A loop phenylalanine lay at the heart of this site on YbdG, a miniconductance mechanosensitive channel, with nonpolar side chains, threonines and charged residues spread around it. The binder was a 63-residue helical minibinder. All the structures and binding outcomes described here came from computational prediction, and none was measured.

Target sequence: MQEAGGRRIERALYIDMTSIKFCDDEMLARYSKFRLIEDYLAKKTKEIDAYNKQLAIDSSRVDGRHLTNIGTFRAYVDAYLAHNPKVHKSMTRMVRQLSPTEHGLPLEIYVFTNTTEWAEYEGIQADIFDHIIAVAAEFDLRIFQNPTGHDLSEVRKTFTN

Starting binder: DRMLRRMLRLFEGFDDDKLALGFELVKQWREYKANGRDPEAYERFREDFRRKLGEDYAREAFR

This is the structural model for those sequences.
Amino acid sequence: MQEAGGRRIERALYIDMTSIKFCDDEMLARYSKFRLIEDYLAKKTKEIDAYNKQLAIDSSRVDGRHLTNIGTFRAYVDAYLAHNPKVHKSMTRMVRQLSPTEHGLPLEIYVFTNTTEWAEYEGIQADIFDHIIAVAAEFDLRIFQNPTGHDLSEVRKTFTN
Amino acid sequence: DRMLRRMLRLFEGFDDDKLALGFELVKQWREYKANGRDPEAYERFREDFRRKLGEDYAREAFR
């Protein structure tokens, strides 16, 4: 369906819950090379340092706040979409982390393309998702494909008992 | 999987820090099931759950 000035992309990636973790120093060294998240990392590190210092929390990971790969990846996706010239600047742009499911943690992309032409829309959507999926591994995340009806039956069996 | 569904329900609204801790517990639960449901592994899971997420969430998960 065409919208005034753009077409809607509303599609989720399902992240393997077991790939989500706190960032260690090696991860942060790799993540700091992504220019799109320089500001995010600087701001978030300052917030975390202030929180942990105020509470006098030692190096225990369970007691303090820490950077996570999922939060950092979500920030990258948001910045990537904000700087993508094919994404409509004035229409809704959201990266939404939805409630966890047995099929993974959904990260929903909700944006509008800068064109109403179907063939251009298809190409823009493919380019966006190809990029985001390829980058997920750089953040130590595994992405599931959306399960079919058969796949859902198998996943449900695995999760009972 | 009743325990998994219960954990995921509890994790609704968690910030990134709590989600990372919660998903470590999901991994531990899956390993427990895959490795023959060892009673000692179950007790370690309960203890780790309490340590990571606190008494209130543990009480809800294991009631």

The binder's second helix supplied most of the starting interface. Its Asp17, Ala20 and Leu21 gathered around that phenylalanine, target Phe22, while its Asp16 paired with target Arg74. Binder Phe23 rested against a nonpolar patch, and binder Lys27 against target Thr18. Arg5 and Leu8 of the first helix, with Glu12 just after it, met the target loop from Ser99 to Glu102. Each round began from the best design so far, called the template, and was compared with it.

Round 1 changed Leu8 to His and Phe11 to Leu in the binder's first helix. Leu8 had lain against target Met17, Thr101 and Glu102, while Phe11 only grazed target Pro100. The predicted effect on binding was a severe impairment. The variant could not be placed on the target with confidence, so its contacts were unknown. A polar histidine may have suited the methionine poorly, or losing the phenyl ring may have unsettled the binder. Both mutations were dropped.

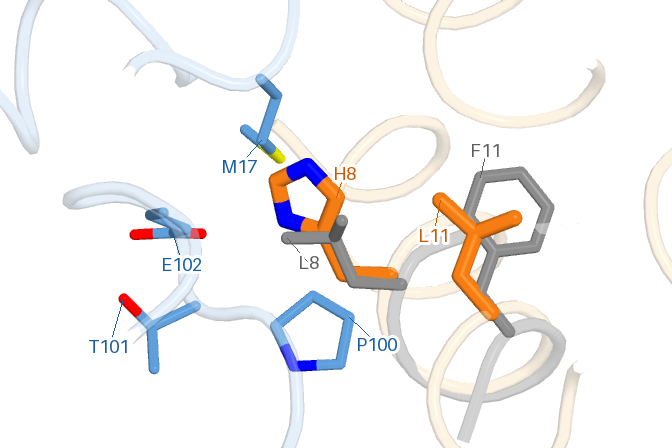
Leu8 to His and Phe11 to Leu, laid onto the template's pose near target Met17, Pro100, Thr101 and Glu102, with old side chains in gray, new ones in orange and target residues in blue. In every panel, a dashed line is a polar contact in that particular model; only those that persist from model to model count as bonds in the text.

Round 2 changed Arg30 to Tyr in the binder's second helix and Ala61 to Leu in its fourth. Arg30 had touched target Phe159, and Ala61 had no lasting target contact. Predicted binding strength was higher than for the template. Tyr30 settled against target Thr18, Leu61 stayed clear of the target, and binder Leu8 gained contact with target Pro100. The flat ring plausibly offered a better packing surface than a flexible arginine, although Leu61 could also have helped from within the binder. The pair entered the template together.

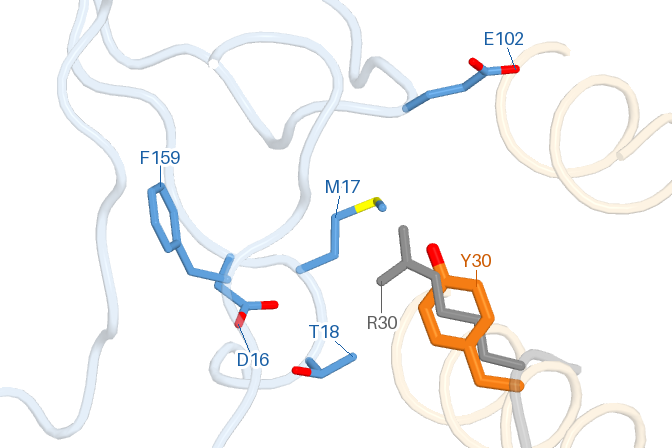
Arg30 to Tyr, with target Met17, Thr18, Glu102 and Phe159.

Round 3 changed Phe14 to Trp in the loop joining the binder's first two helices, where the phenylalanine had made no regular contact with the target. With tryptophan introduced, binding was expected to improve. Trp14 made no regular contact either, but other binder residues adjusted: Leu4 reached target Glu102, Asp16 hydrogen-bonded to target Gln97, and Leu21 met target Arg61, while Lys52 eased off target Val62. The larger ring may have braced the loop and altered how the helices were presented. Trp14 was carried forward.

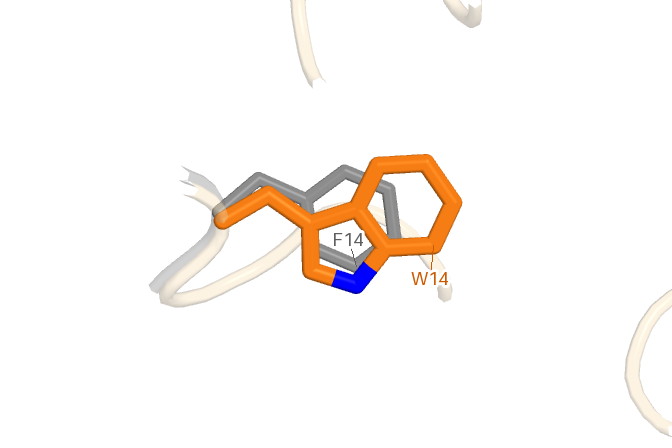
Phe14 to Trp, with no target residue near enough to be drawn.

Round 4 changed Glu12 to Asn in the same loop and Asp17 to Ile in the second helix. Glu12 had brushed target Ser99. Asp17 had lain against target Phe22 and Arg65, with a salt bridge to that arginine and a hydrogen bond to the backbone of target His66. Predicted binding went down. Asn12 hydrogen-bonded to Ser99, and Ile17 kept the packing but neither polar bond. Binder Asp16 traded target Ile70, Arg74 and Gln97 for Thr68 and Gly71, and the backbone of binder Trp14 bonded to Gln97. The new contacts probably did not repay the lost salt bridges, though neither mutation was tested alone. The template stood.

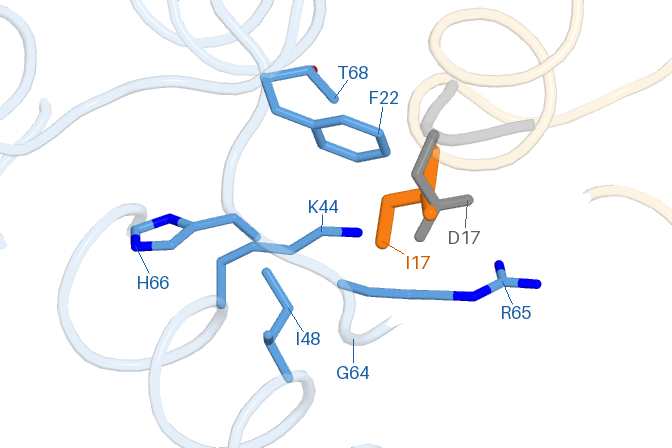
Asp17 to Ile, with target Phe22, Arg65, His66 and Thr68 among its neighbours.

Round 5 changed Leu21 to Val in the binder's second helix, where leucine had touched target Phe22, Arg61 and Val62. Against the template, the computed outcome was flat for binding. The shorter valine reached only Phe22, and binder Asp17 slipped off that ring. The longer reach to Arg61 and Val62 apparently added little. Leu21 stayed in the template.

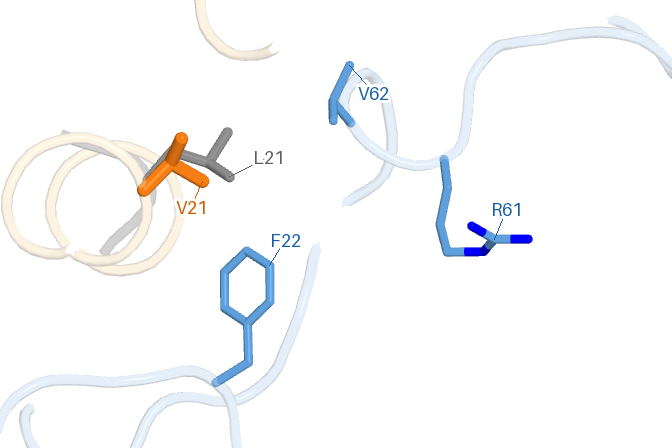
Leu21 to Val, beside target Phe22, Arg61 and Val62.

Round 6 changed Ala20 to Val, one position earlier in that helix, where alanine had sat against target Lys21 and Phe22. The mutant's predicted binding was enhanced. Valine kept both partners and also reached target Thr68. Its branched side chain probably filled space that alanine had left open, burying more nonpolar surface in the middle of the interface. Val20 joined the template.

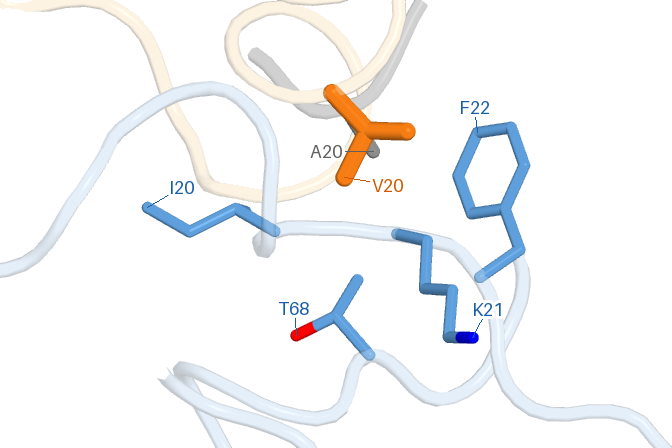
Ala20 to Val, with target Ile20, Lys21, Phe22 and Thr68.

Round 7 changed Phe11 to Ala in the binder's first helix and Lys52 to Ile in its third. The old residues had made only glancing contact, with target Pro100 and Val62 respectively. The prediction for this pair was impaired binding. Ala11 closed onto Pro100, Ile52 remained at the fringe of Val62, and the binder shifted on the target. Its Val20 gained target Ile20, but its Phe23 lost target Leu105 and its Tyr30 lost target Thr18. Removing a bulky ring may have reseated the helices, though this round could not separate the mutations. Neither was kept.

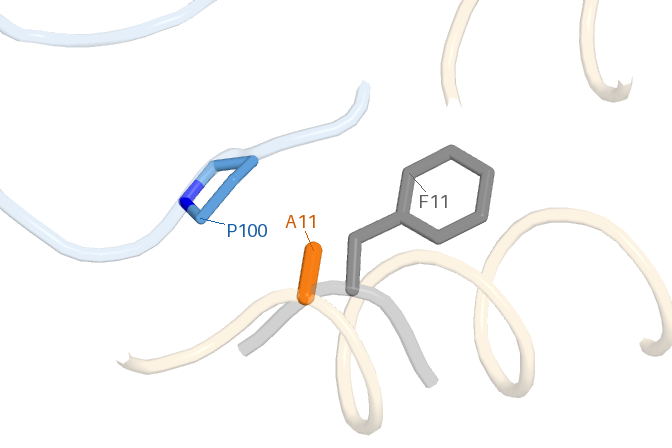
Phe11 to Ala, next to target Pro100.

Round 8 changed Phe11 to Ala alone, again removing the binder ring that had skimmed target Pro100. Modelled binding strength came out lower than for the template. Ala11 again met Pro100 and binder Val20 met target Ile20, but binder Leu8 lost Pro100, and binder Arg5 lost its packing and salt bridge with target Glu102. Since Phe11 had hardly touched the target, its value probably lay in supporting the first helix, and it was retained.

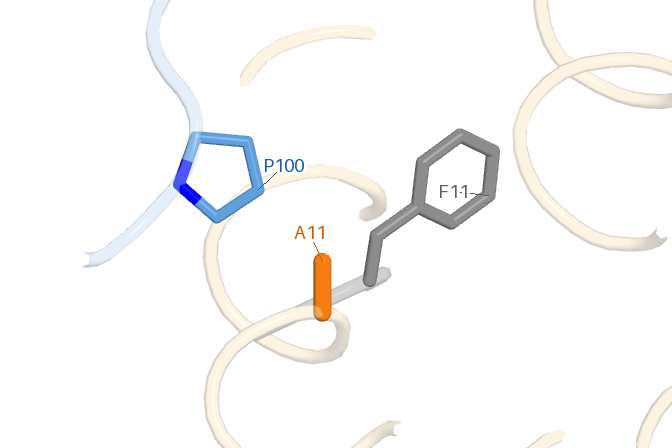
Phe11 to Ala, with target Pro100 alongside.

Round 9 changed Arg5 to Asn in the binder's first helix, where arginine had lain along target Glu102 and formed a salt bridge with it. With asparagine in place, binding was expected to stay about the same. Asn5 scarcely reached the glutamate. Salt bridges at an interface's edge compete with water and often contribute little, which may have applied here. It also suggested that losing this bridge did not by itself explain round 8. The template kept Arg5.

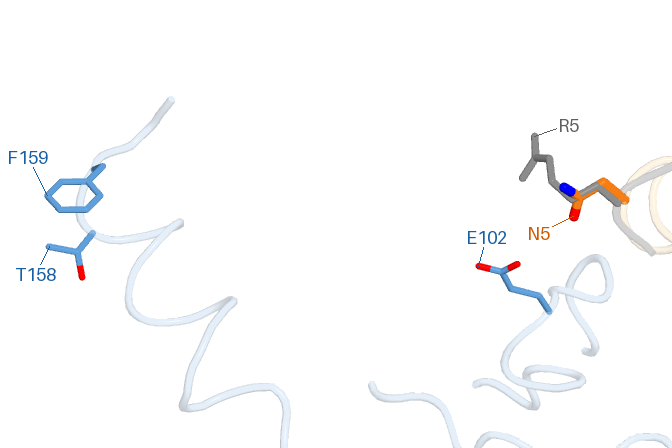
Arg5 to Asn, near target Glu102, Thr158 and Phe159.

Round 10 changed Gly22 to Leu, at a position in the binder's second helix with no consistent target contact. Computed binding went down sharply. Leu22 had no consistent target contact either, so the interface offered no explanation. One possibility was that the binder's helices lay too close there to admit a large side chain. The mutation was discarded.

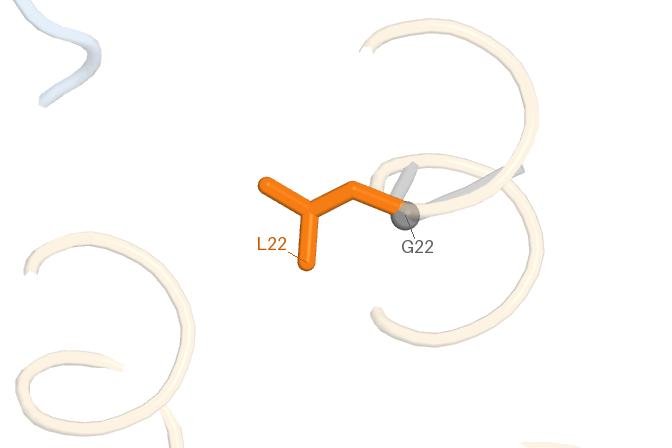
Gly22 to Leu in the binder, with no target residue close enough to show.

Round 11 changed Phe11 to Ala together with Arg46 to Lys in the binder's third helix. Phe11 had lightly touched target Pro100, and Arg46 had no stable target partner. Relative to the template, the computed outcome was negative for binding. Ala11 met Pro100 and binder Val20 met target Ile20, while Lys46 found no partner. Binder Leu8, Phe23 and Tyr30 lost target Pro100, Leu105 and Thr18, respectively. Given round 8, the alanine was the likely cause. Both mutations were set aside.

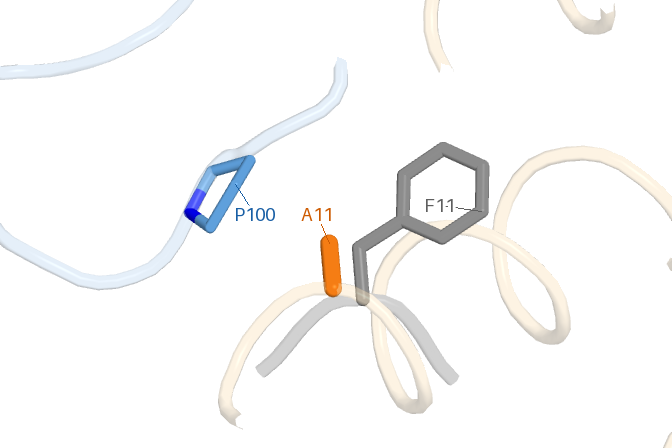
Phe11 to Ala, shown with target Pro100.

Round 12 changed Arg2 to Glu in the binder's first helix and Arg46 to Lys in its third. Neither arginine had held a contact with the target. The mutant's predicted binding was preserved. The replacements also stayed off the interface, which probably explained why even a charge reversal was tolerated, and the result further implicated Ala11 in the previous round. The template was unchanged.

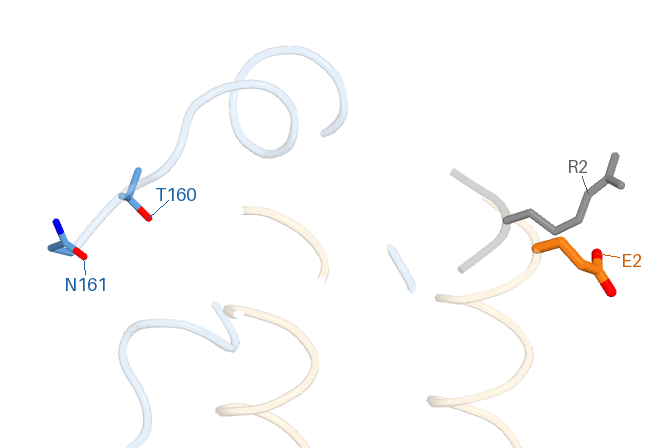
Arg2 to Glu, with target Thr160 and Asn161.

Round 13 changed Glu12 to Asp in the binder's loop and Asp16 to Gly in its second helix. Glu12 had rested on target Ser99, while Asp16 had touched target Ile70 and formed a salt bridge with target Arg74. The prediction was a large impairment of binding. Asp12 hydrogen-bonded to Ser99 and reached target Pro100, but Gly16 merely grazed target Thr68. The backbone of binder Trp14 also bonded to target Gln97, and binder Val20 met target Ile20. These gains were probably outweighed by leaving Arg74 without its partner and placing a flexible glycine in a helix, although Asp12 could have shared the blame. Neither mutation was adopted.

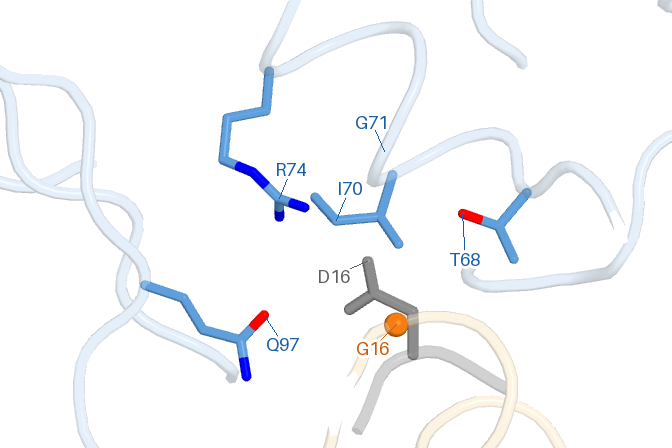
Asp16 to Gly, with target Thr68, Ile70, Gly71, Arg74 and Gln97.

Round 14 changed Lys52 to Ile alone, in the binder's third helix, where lysine had just brushed target Val62. Predicted binding strength was level with the template's. Isoleucine made the same marginal contact, apparently sitting too far out for its nonpolar surface to help. This pointed to Ala11 as the source of the loss in round 7. Lys52 remained.

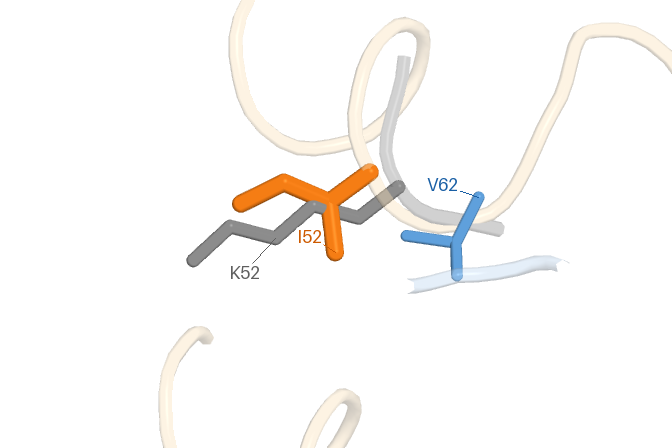
Lys52 to Ile, near target Val62.

Round 15 changed Asp16 to Gln and Phe23 to Trp, both in the binder's second helix. Asp16 had engaged target Ile70 and Arg74, and Phe23 had nestled among target Met17, Ile20, Pro100 and Leu105. With both introduced, binding was expected to weaken greatly. No reliable bound arrangement emerged, so no contacts could be read. Glutamine, like glycine before it, lacked the charge to pair with Arg74, and tryptophan may have been too large for the nonpolar patch. Either could have been responsible, and both were dropped.

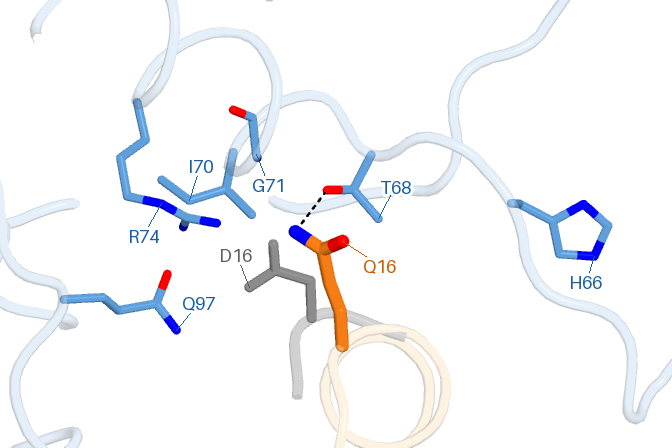
Asp16 to Gln, with target His66, Thr68, Ile70, Arg74 and Gln97.

Round 16 changed Val26 to Trp in the binder's second helix, where valine had only skirted target Met17. Predicted binding fell steeply. Trp26 did press against Met17, but binder Arg5 parted from target Glu102 and binder Tyr30 from target Thr18. The bulky indole may have acted as a wedge, gaining a local contact while pushing neighbouring surfaces apart. Val26 was retained.

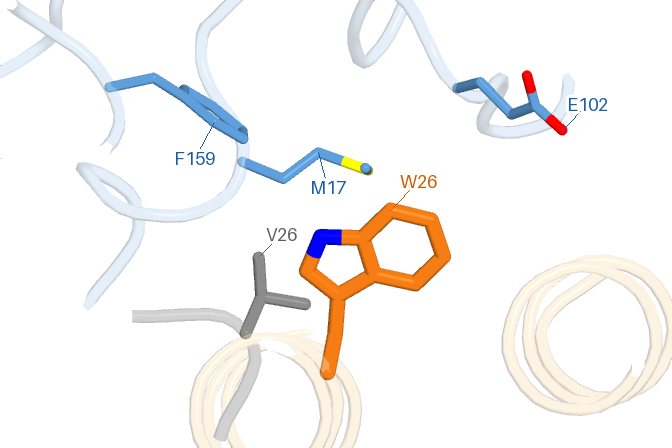
Val26 to Trp, with target Met17, Glu102 and Phe159.

The best design overall was the template left by round 6, carrying Phe14 to Trp, Ala20 to Val, Arg30 to Tyr and Ala61 to Leu. Its interface was modelled with confidence, and its predicted binding was far better than the starting binder's.

Final binder: DRMLRRMLRLFEGWDDDKLVLGFELVKQWYEYKANGRDPEAYERFREDFRRKLGEDYARELFR

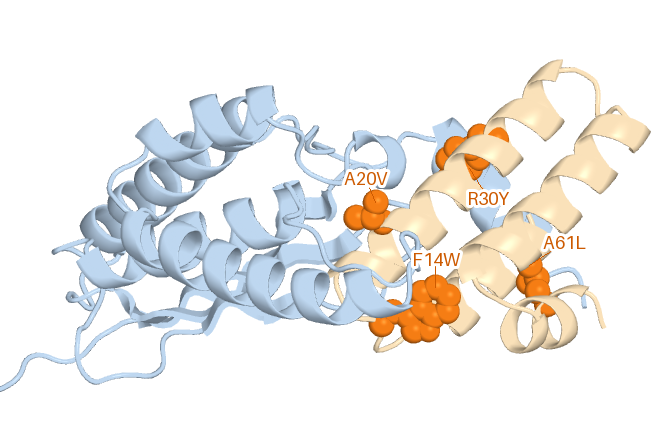
The whole final complex, with the target in pale blue, the binder in pale orange and the side chains that differ from the start as orange spheres.

The predictions favored a binder whose second helix carried the interface. That meant valine over alanine at binder position 20, against target Lys21, Phe22 and Thr68, and either leucine or valine at 21. They favored keeping aspartate at 16 for target Arg74, aspartate at 17 for target Arg65 and His66, and the nonpolar Leu8 and Phe23 around target Met17 and Pro100, though these positions were changed only in double mutants. Binder Tyr30, against target Thr18, was likewise tested only alongside Leu61. Behind the interface, the predictions preferred large aromatics, with phenylalanine at binder position 11 and tryptophan at 14, while positions 2, 5, 46 and 52 tolerated the substitutions tried. They argued against shrinking binder Phe11, removing the acids at 16 and 17, and forcing bulky side chains into positions 22 or 26.